Engineer: What surface does our nanobody cover on the plasmid stabilization protein from Collinsella?

The target is: MAYRVYFANSVLDFIDEHVTSERVFERIEAYRELLESYPYLGAAYDPEYAAAQPPIPCRRLPIPDTPFTMYYAVDDEAQAVNVFYLDFSAANPRYRFRYLD

The starting binder is: QVQLVESGGGLVQAGGSLRLSCAASGFSGPIVLVYWYRQAPGKEREWVAAISWDSDKTRYADSVKGRFTISRDNAKNTVYLQMNSLKPEDTAVYYCNVLTVSRDLGISEYWGQGTQVTVSA

A model of the two together, with the target as the first chain:
């Protein structure tokens, strides 16, 4: 059973600004597609990680062979995945989730 | 023990064709994505083609669209790259890259050793 996977507008804006390579764009699209079948592919985000608290319970998924990590929430009732944050994997955790709007 | 074996490379004249194979065995989880990459001397590795294992969706870099076709034989766990209308610019070592998913939410990524493709003018 497949989930619908949505990218928040801020994530689309991040991609437009920071992703310039066909290879990296392909990896992001591939992982968006994987989440349709494997919504729990990412690891549950530790809600007690003091340096960076997410706005909602979420999962994190580093995208292999790219510098980016995807953050998303799963809604099993709606059969949906909301990818609400994308950022450089090496970014300072203190600024994580600071530009969600 | 995971093994990826590429084959089918060689020397061919411009305008010719080659078919690359990537035979995969020993994986501890289902294959979900397979890529072909290539790397020419002095250049960065570039993506060539991708296939999503279950959906058979394929994607191609702009430089190879219409000339290359990625396909798979699920029974043999083998992926192919049919390369037509070859150009000297296609000269590179071609690598297959296989991604699997584990039950413990892991992506495992495997690379082949590469196969040389040389296209003479």
């Amino acid at each position: 059973m497949a989930y619908r996977v949505y990218f928040a507008n801020s994530v689309l804006d991040f991609i437009d600004e920071h992703v310039t390579s066909e290879r990296v764009f392909e990896r992001i699209e591939a992982y968006r597609e994987l989440l349709e079948s494997y919504p729990y592919l990412g690891a549950a985000y530790d809600p007690e990680y003091a340096a960076a608290q997410p706005p909602i319970p979420c999962r994190r998924l580093p995208i292999p062979d790219t510098p980016f990590t995807m953050y998303y929430a799963v809604d099993d009732e709606a059969q949906a995945v909301n990818v609400f944050y994308l950022d450089f994997s090496a970014a300072n955790p203190r600024y994580r989730f600071r530009y969600l709007d | 023990q995971v093994q990826l074996v590429e084959s089918g490379g060689g020397l061919v004249q411009a305008g010719g064709s080659l078919r690359l194979s990537c035979a995969a065995s020993g994986f501890s989880g289902p294959i979900v994505l397979v890529y072909w990459y290539r790397q020419a001397p002095g250049k960065e590795r570039e993506w060539v083609a991708a296939i999503s294992w279950d959906s058979d969706k394929t994607r191609y870099a702009d430089s190879v669209k219409g000339r290359f076709t990625i396909s798979r034989d699920n029974a043999k766990n083998t992926v192919y790259l049919q390369m037509n209308s070859l150009k000297p610019e296609d000269t590179a070592v071609y690598y297959c890259n296989v991604l699997t998913v584990s039950r413990d939410l892991g992506i495992s990524e495997y690379w082949g050793q590469g196969t040389q493709v040389t296209v003479s003018a």

Analyst: Mostly a helix and neighbouring loops. One part is charged: target Glu26 and Glu33 pair with binder Arg59, and target Arg27 with binder Glu109. The other is hydrophobic, with target Ala30, Tyr31, Leu34, Tyr38 and Leu41 under CDR1 and CDR3. Numbering is sequential along each chain, with no antibody scheme. All structures are modelled, and binding effects are predicted from them, not measured.

Engineer: For the first round, can Y35W/V101H/E109D out-bind the starting design?

Analyst: No, it is predicted to fall far short. Originally, binder Tyr35 rests on target Glu26 and Arg27, Val101 lies against target Tyr38 and Leu41, and Glu109 bridges to target Arg27. The variant has no reliable pose, so extra bulk, added polarity and a shorter acid are all suspects.

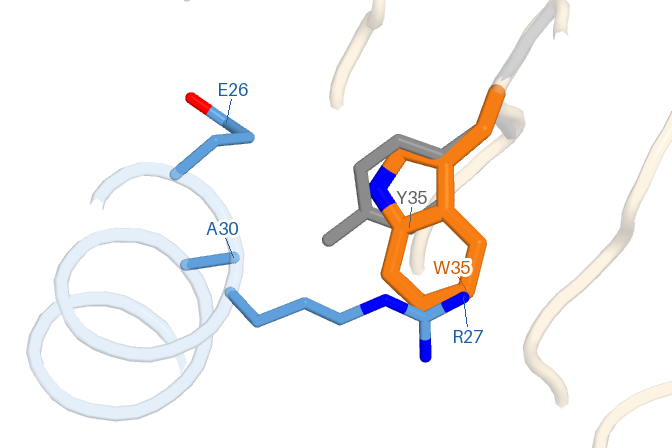
Y35W overlaid on the earlier pose, with the old side chain gray, the new one orange, and target Glu26, Arg27 and Ala30 blue. Throughout, dashed lines are the polar contacts of just the one model drawn; the text counts only contacts that most of the models share.

Engineer: Is G29D/D54S/V101I deleterious to binding?

Analyst: No, it is predicted to be advantageous, and it becomes the parent sequence for further mutations. Binder Ile101 keeps target Tyr38 but loses Leu41. Binder Asp29 and Ser54 make no lasting contact, and Leu105 gains target Tyr38 as Val32 loses it. These contacts don't clearly explain the gain.

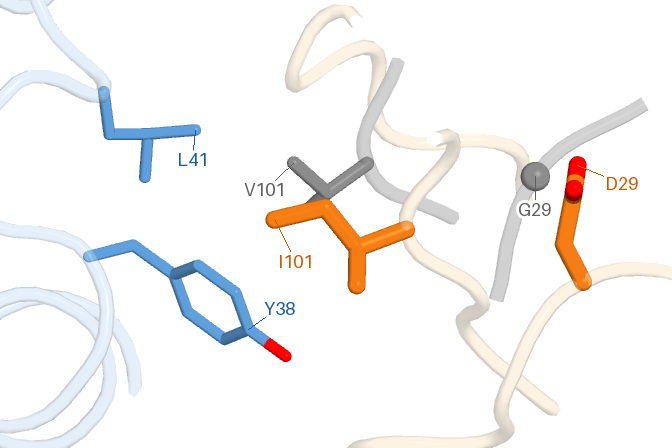
V101I and G29D, with target Tyr38 and Leu41.

Engineer: What verdict would you give Y35T/L105Q?

Analyst: Unfavourable; predicted binding drops sharply. In the parent sequence, Tyr35 lies against target Glu26, and Leu105 covers target Tyr38, Tyr40 and Leu41. The variant cannot be placed with confidence, but shrinking one side chain and making the other polar plausibly weakens both patches.

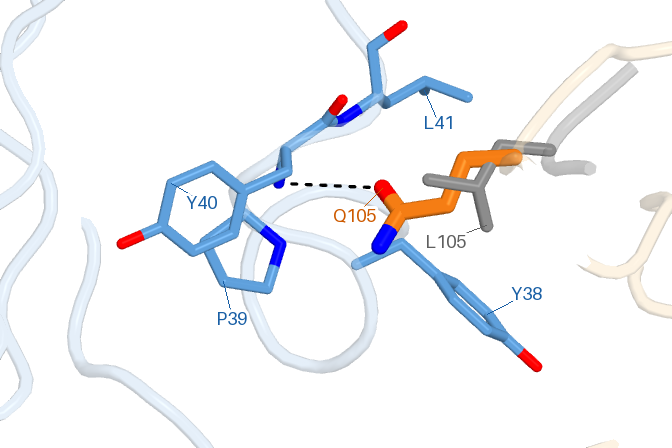
L105Q, with target Tyr38, Pro39, Tyr40 and Leu41.

Engineer: Any binding penalty from S52D/E109K?

Analyst: Yes, a large predicted penalty. Binder Ser52 hydrogen-bonds to target Glu33, and Glu109 pairs with target Arg27. No dependable pose emerges, but each mutation would put like charges together, so repulsion is a reasonable inference.

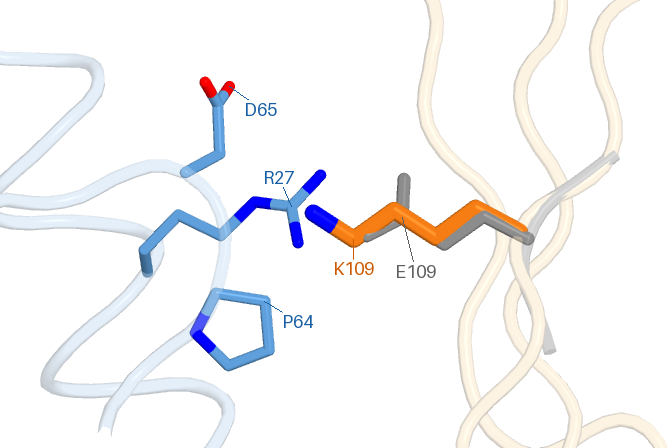
E109K overlaid on the earlier pose, with target Arg27, Pro64 and Asp65.

Engineer: Assess whether Y35K/I101A/L105F damages binding.

Analyst: It does; modelled binding suffers badly, and the new contacts are uncertain. Alanine would offer target Tyr38 less surface than binder Ile101 does, while phenylalanine might crowd the loop under binder Leu105. Any attraction between binder Lys35 and target Glu26 fails to rescue the combination.

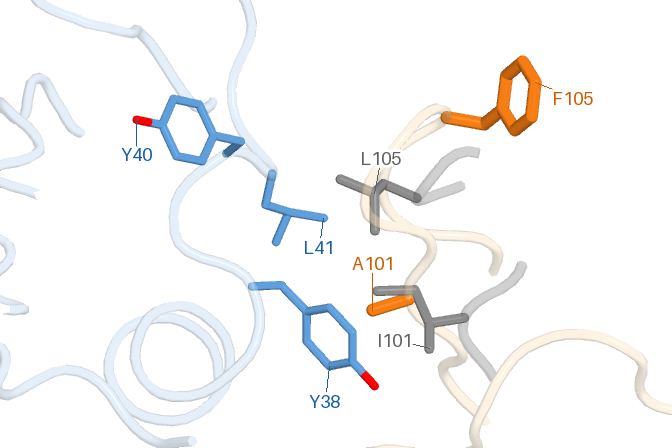
L105F and I101A, with target Tyr38, Tyr40 and Leu41.

Engineer: If we introduce R59N/L105E, should we expect improvement?

Analyst: No, expect a steep decline. Binder Arg59 bridges target Glu26 and Glu33, which short, neutral asparagine cannot do by charge. Binder Glu105 would put an acid on a hydrophobic patch. Both explanations are inferred, since the variant's pose is unresolved.

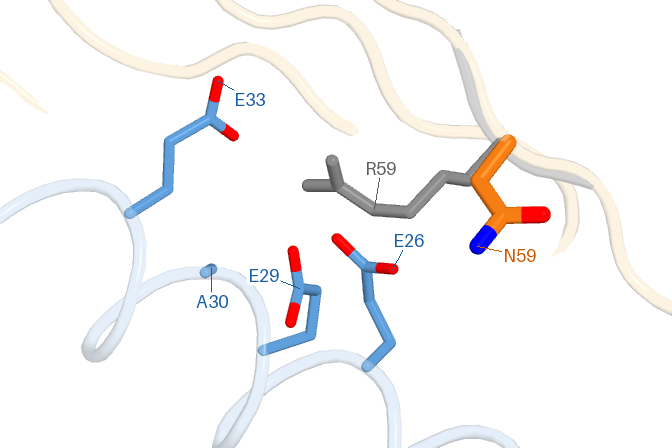
R59N overlaid on the earlier pose, with target Glu26, Glu29, Ala30 and Glu33.

Engineer: Can L33G/N97D/L99Q out-bind the parent sequence?

Analyst: No, it falls far short in the predictions, with no trustworthy pose. Glycine removes the binder side chain covering target Ala30 and Leu34, a plausible cost. Binder Asn97 hydrogen-bonds to target Arg27 and Leu99 grazes target Arg27 and Tyr31, so their replacements may contribute too.

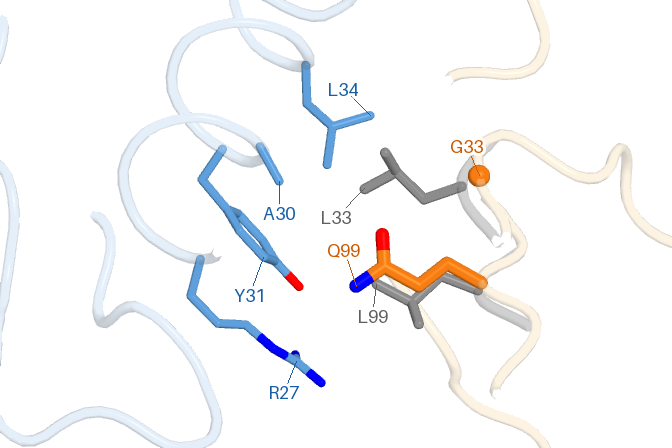
L99Q and L33G overlaid on the earlier pose, with target Arg27, Ala30, Tyr31 and Leu34.

Engineer: Is S55N/E109D deleterious?

Analyst: Yes, it is predicted to be. Binder Ser55 hydrogen-bonds to target Glu33, whereas Asn55 only brushes it. Binder Asp109 loses the salt bridge to target Arg27 and sits near the like charge of target Asp65. Aspartate is one carbon shorter than glutamate, suggesting that reach matters as well as charge.

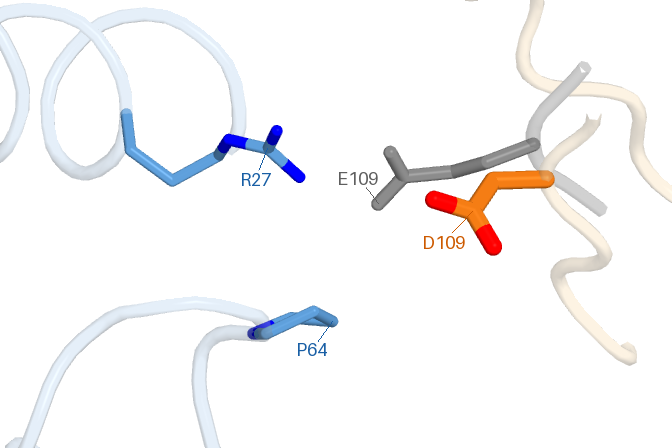
E109D, with target Arg27 and Pro64.

Engineer: What is your verdict on S55K/R59K/L105V?

Analyst: Unfavourable; computed binding goes down. Binder Lys59 keeps both salt bridges but loses arginine's packing against target Glu26 and Glu29. Binder Lys55 trades a hydrogen bond to target Glu33 for a bridge to Glu36, and binder Val105 loses hold of the target loop. Binder Ser52 also loses its hydrogen bond. Extra charge pairing apparently cannot offset these losses.

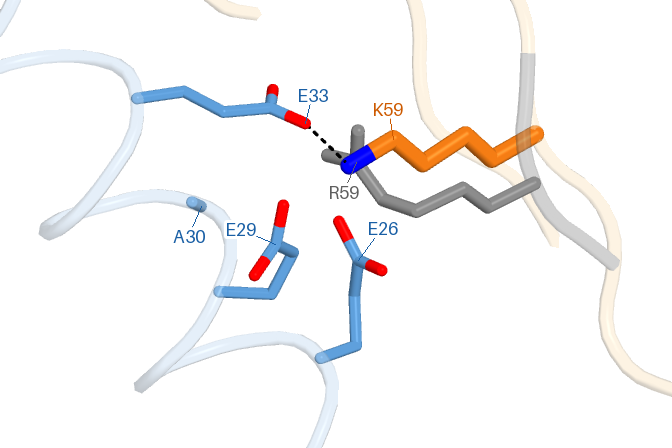
R59K, with target Glu26, Glu29, Ala30 and Glu33.

Engineer: Any penalty from Y35H/L99D/I107R?

Analyst: Yes, a heavy one is predicted. Binder Ile107 rests on target Leu41 and Leu99 skims target Tyr31, so charges there may be costly to bury. Histidine also shrinks the ring facing target Glu26. Without a settled pose, the cause stays uncertain.

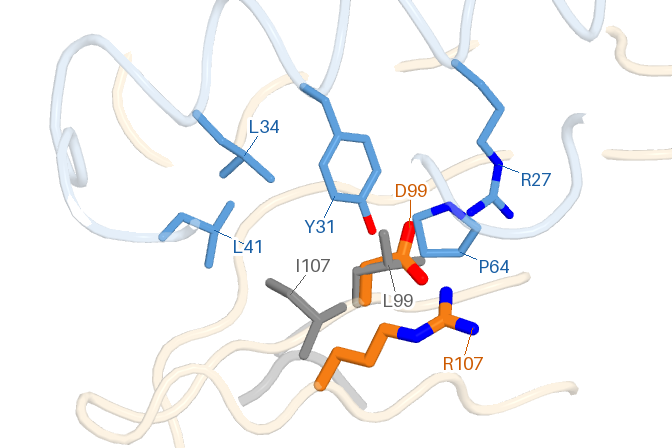
I107R and L99D overlaid on the earlier pose, with target Arg27, Tyr31, Leu34 and Leu41.

Engineer: Assess whether V32L/S52N damages binding.

Analyst: It does; predicted binding suffers. Binder Leu32 keeps target Leu34 and adds Tyr38. However, binder Asn52 only grazes target Glu33 and Leu34, and binder positions 52 and 55 both lose their hydrogen bonds to that glutamate. Those losses may outweigh the added packing, though neither mutation is isolated.

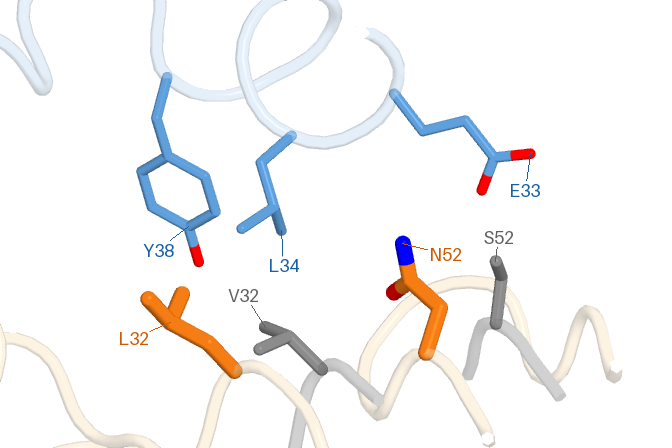
V32L and S52N, with target Glu33, Leu34 and Tyr38.

Engineer: If we introduce L33F/S52N, should the binder improve?

Analyst: Yes, improvement is expected, and this becomes the parent sequence. Binder Phe33 keeps leucine's contacts with target Ala30 and Leu34 and extends to Glu33. Here binder Asn52 does hydrogen-bond to target Glu33, although binder Ser55 again lets go. The broader ring may cover the helix better, and asparagine's fit seems to depend on its neighbours.

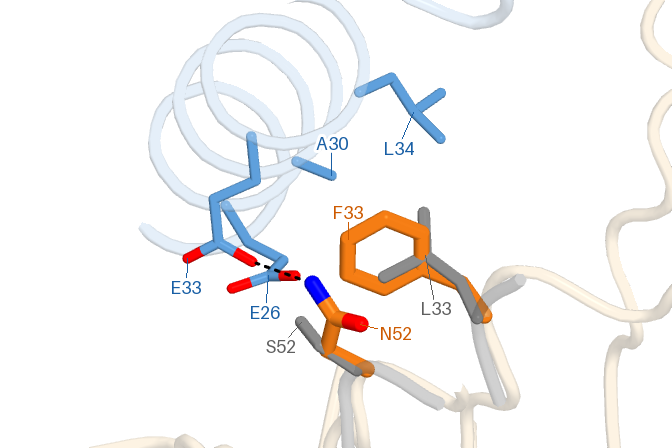
L33F and S52N, with target Glu26, Ala30, Glu33 and Leu34.

Engineer: Can N97P/I101Y/R103P out-bind that parent sequence?

Analyst: Yes, it is predicted to, and all three mutations carry forward. Binder Tyr101 spans target Tyr38 and Leu41, where isoleucine reaches only Tyr38, and binder Ile107 gains target Tyr31 and Leu34. Neither proline makes steady contact, the hydrogen bond from binder position 97 to target Arg27 disappears, and binder Leu105 loses its packing. The prolines may reshape CDR3, but the credit cannot be divided.

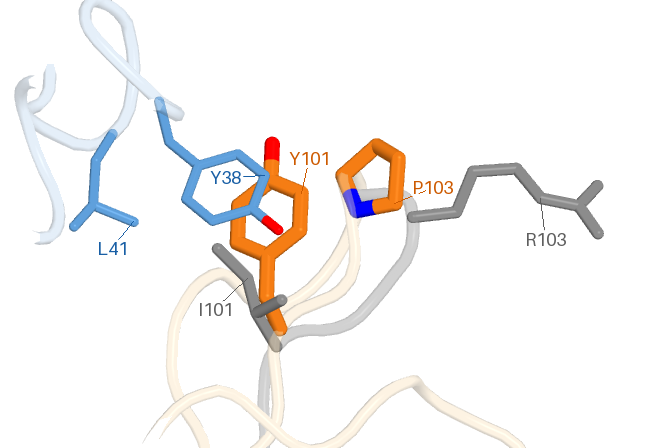
I101Y and R103P, with target Tyr38 and Leu41.

Engineer: Is P30R/G106E deleterious?

Analyst: Yes, severely so in the predictions. Binder Arg30 gains a hydrogen bond to target Tyr38 where proline has no steady contact, while Glu106 loses glycine's light touch on target Leu41. Elsewhere, binder Tyr35 loses a hydrogen bond to target Glu26, Lys57 a bridge to target Glu29, and Ile107 its contact with target Leu34. Replacing proline and glycine may disturb the loops' shapes.

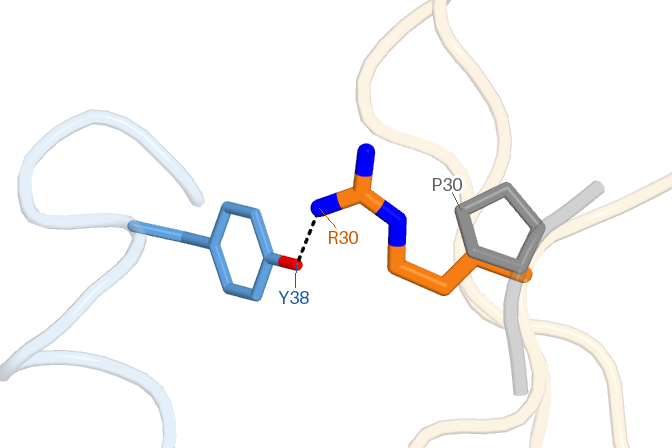
P30R, with target Tyr38.

Engineer: What verdict for F33L/N52S/Y101V?

Analyst: Unfavourable; predicted binding falls a long way. This round restores three starting residues. Binder Ser52 still hydrogen-bonds to target Glu33, but Leu33 holds only target Leu34, and Val101 only target Tyr38. Lost aromatic coverage is the likeliest explanation.

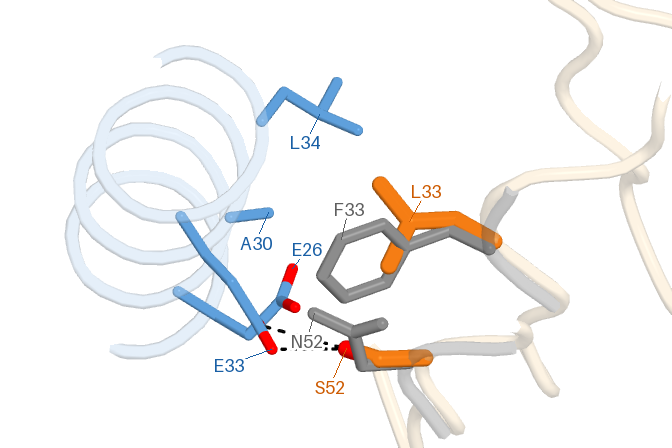
F33L and N52S, with target Glu26, Ala30, Glu33 and Leu34.

Engineer: Any binding penalty from F33V/S54D?

Analyst: Yes, a large computed one. Binder Val33 keeps target Leu34 but loses Ala30 and Glu33, and binder Tyr35 comes off target Glu26. Binder Asp54 merely brushes target Ser37 and Tyr38, where serine has no steady contact. The smaller side chain at binder position 33 probably matters, though the added acid may too.

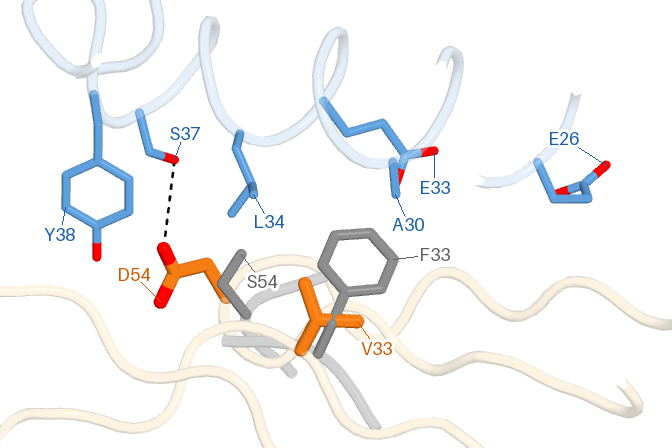
F33V and S54D, with target Glu26, Ala30, Glu33, Leu34, Ser37 and Tyr38.

Engineer: Which design is best overall?

Analyst: The one carrying G29D/L33F/S52N/D54S/N97P/V101Y/R103P. It is predicted to bind far better than the start, with a confidently modelled interface.

Its sequence is: QVQLVESGGGLVQAGGSLRLSCAASGFSDPIVFVYWYRQAPGKEREWVAAINWSSDKTRYADSVKGRFTISRDNAKNTVYLQMNSLKPEDTAVYYCPVLTYSPDLGISEYWGQGTQVTVSA

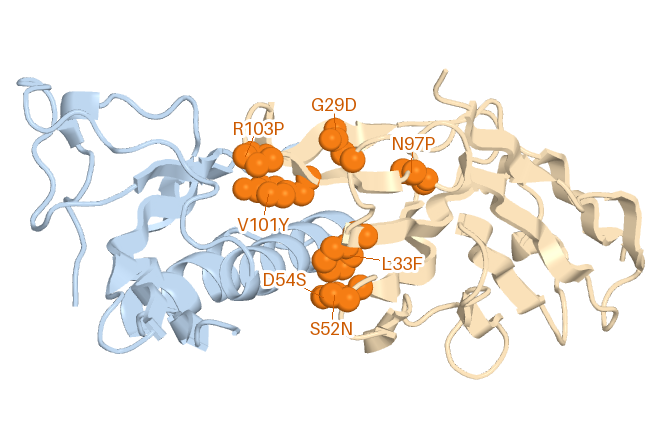
The final complex, with the target pale blue, the binder pale orange, and side chains that differ from the start as orange spheres.

Engineer: So what does this target want from a binder?

Analyst: On the hydrophobic side, the predictions favour broad aromatic coverage: binder Phe33 over target Ala30 and Leu34, and Tyr101 across target Tyr38 and Leu41, supported by the binder's nonpolar Val32 and Ile107.

On the charged side, they favour long, complementary side chains: binder Arg59 for target Glu26 and Glu33, Lys57 for target Glu29 and Glu33, and Glu109 for target Arg27. They also favour keeping binder Tyr35 against target Glu26 and a neutral hydrogen-bond donor at binder position 52 for target Glu33. Binder framework residues Tyr37 and Trp47 cover the start of the helix, though no round tests them.

They argue against shrinking the aromatics, shortening or reversing the paired charges, putting charges on the hydrophobic patch, or replacing binder Pro30 and Gly106 together. Every round combines mutations, so each single-position preference remains an inference.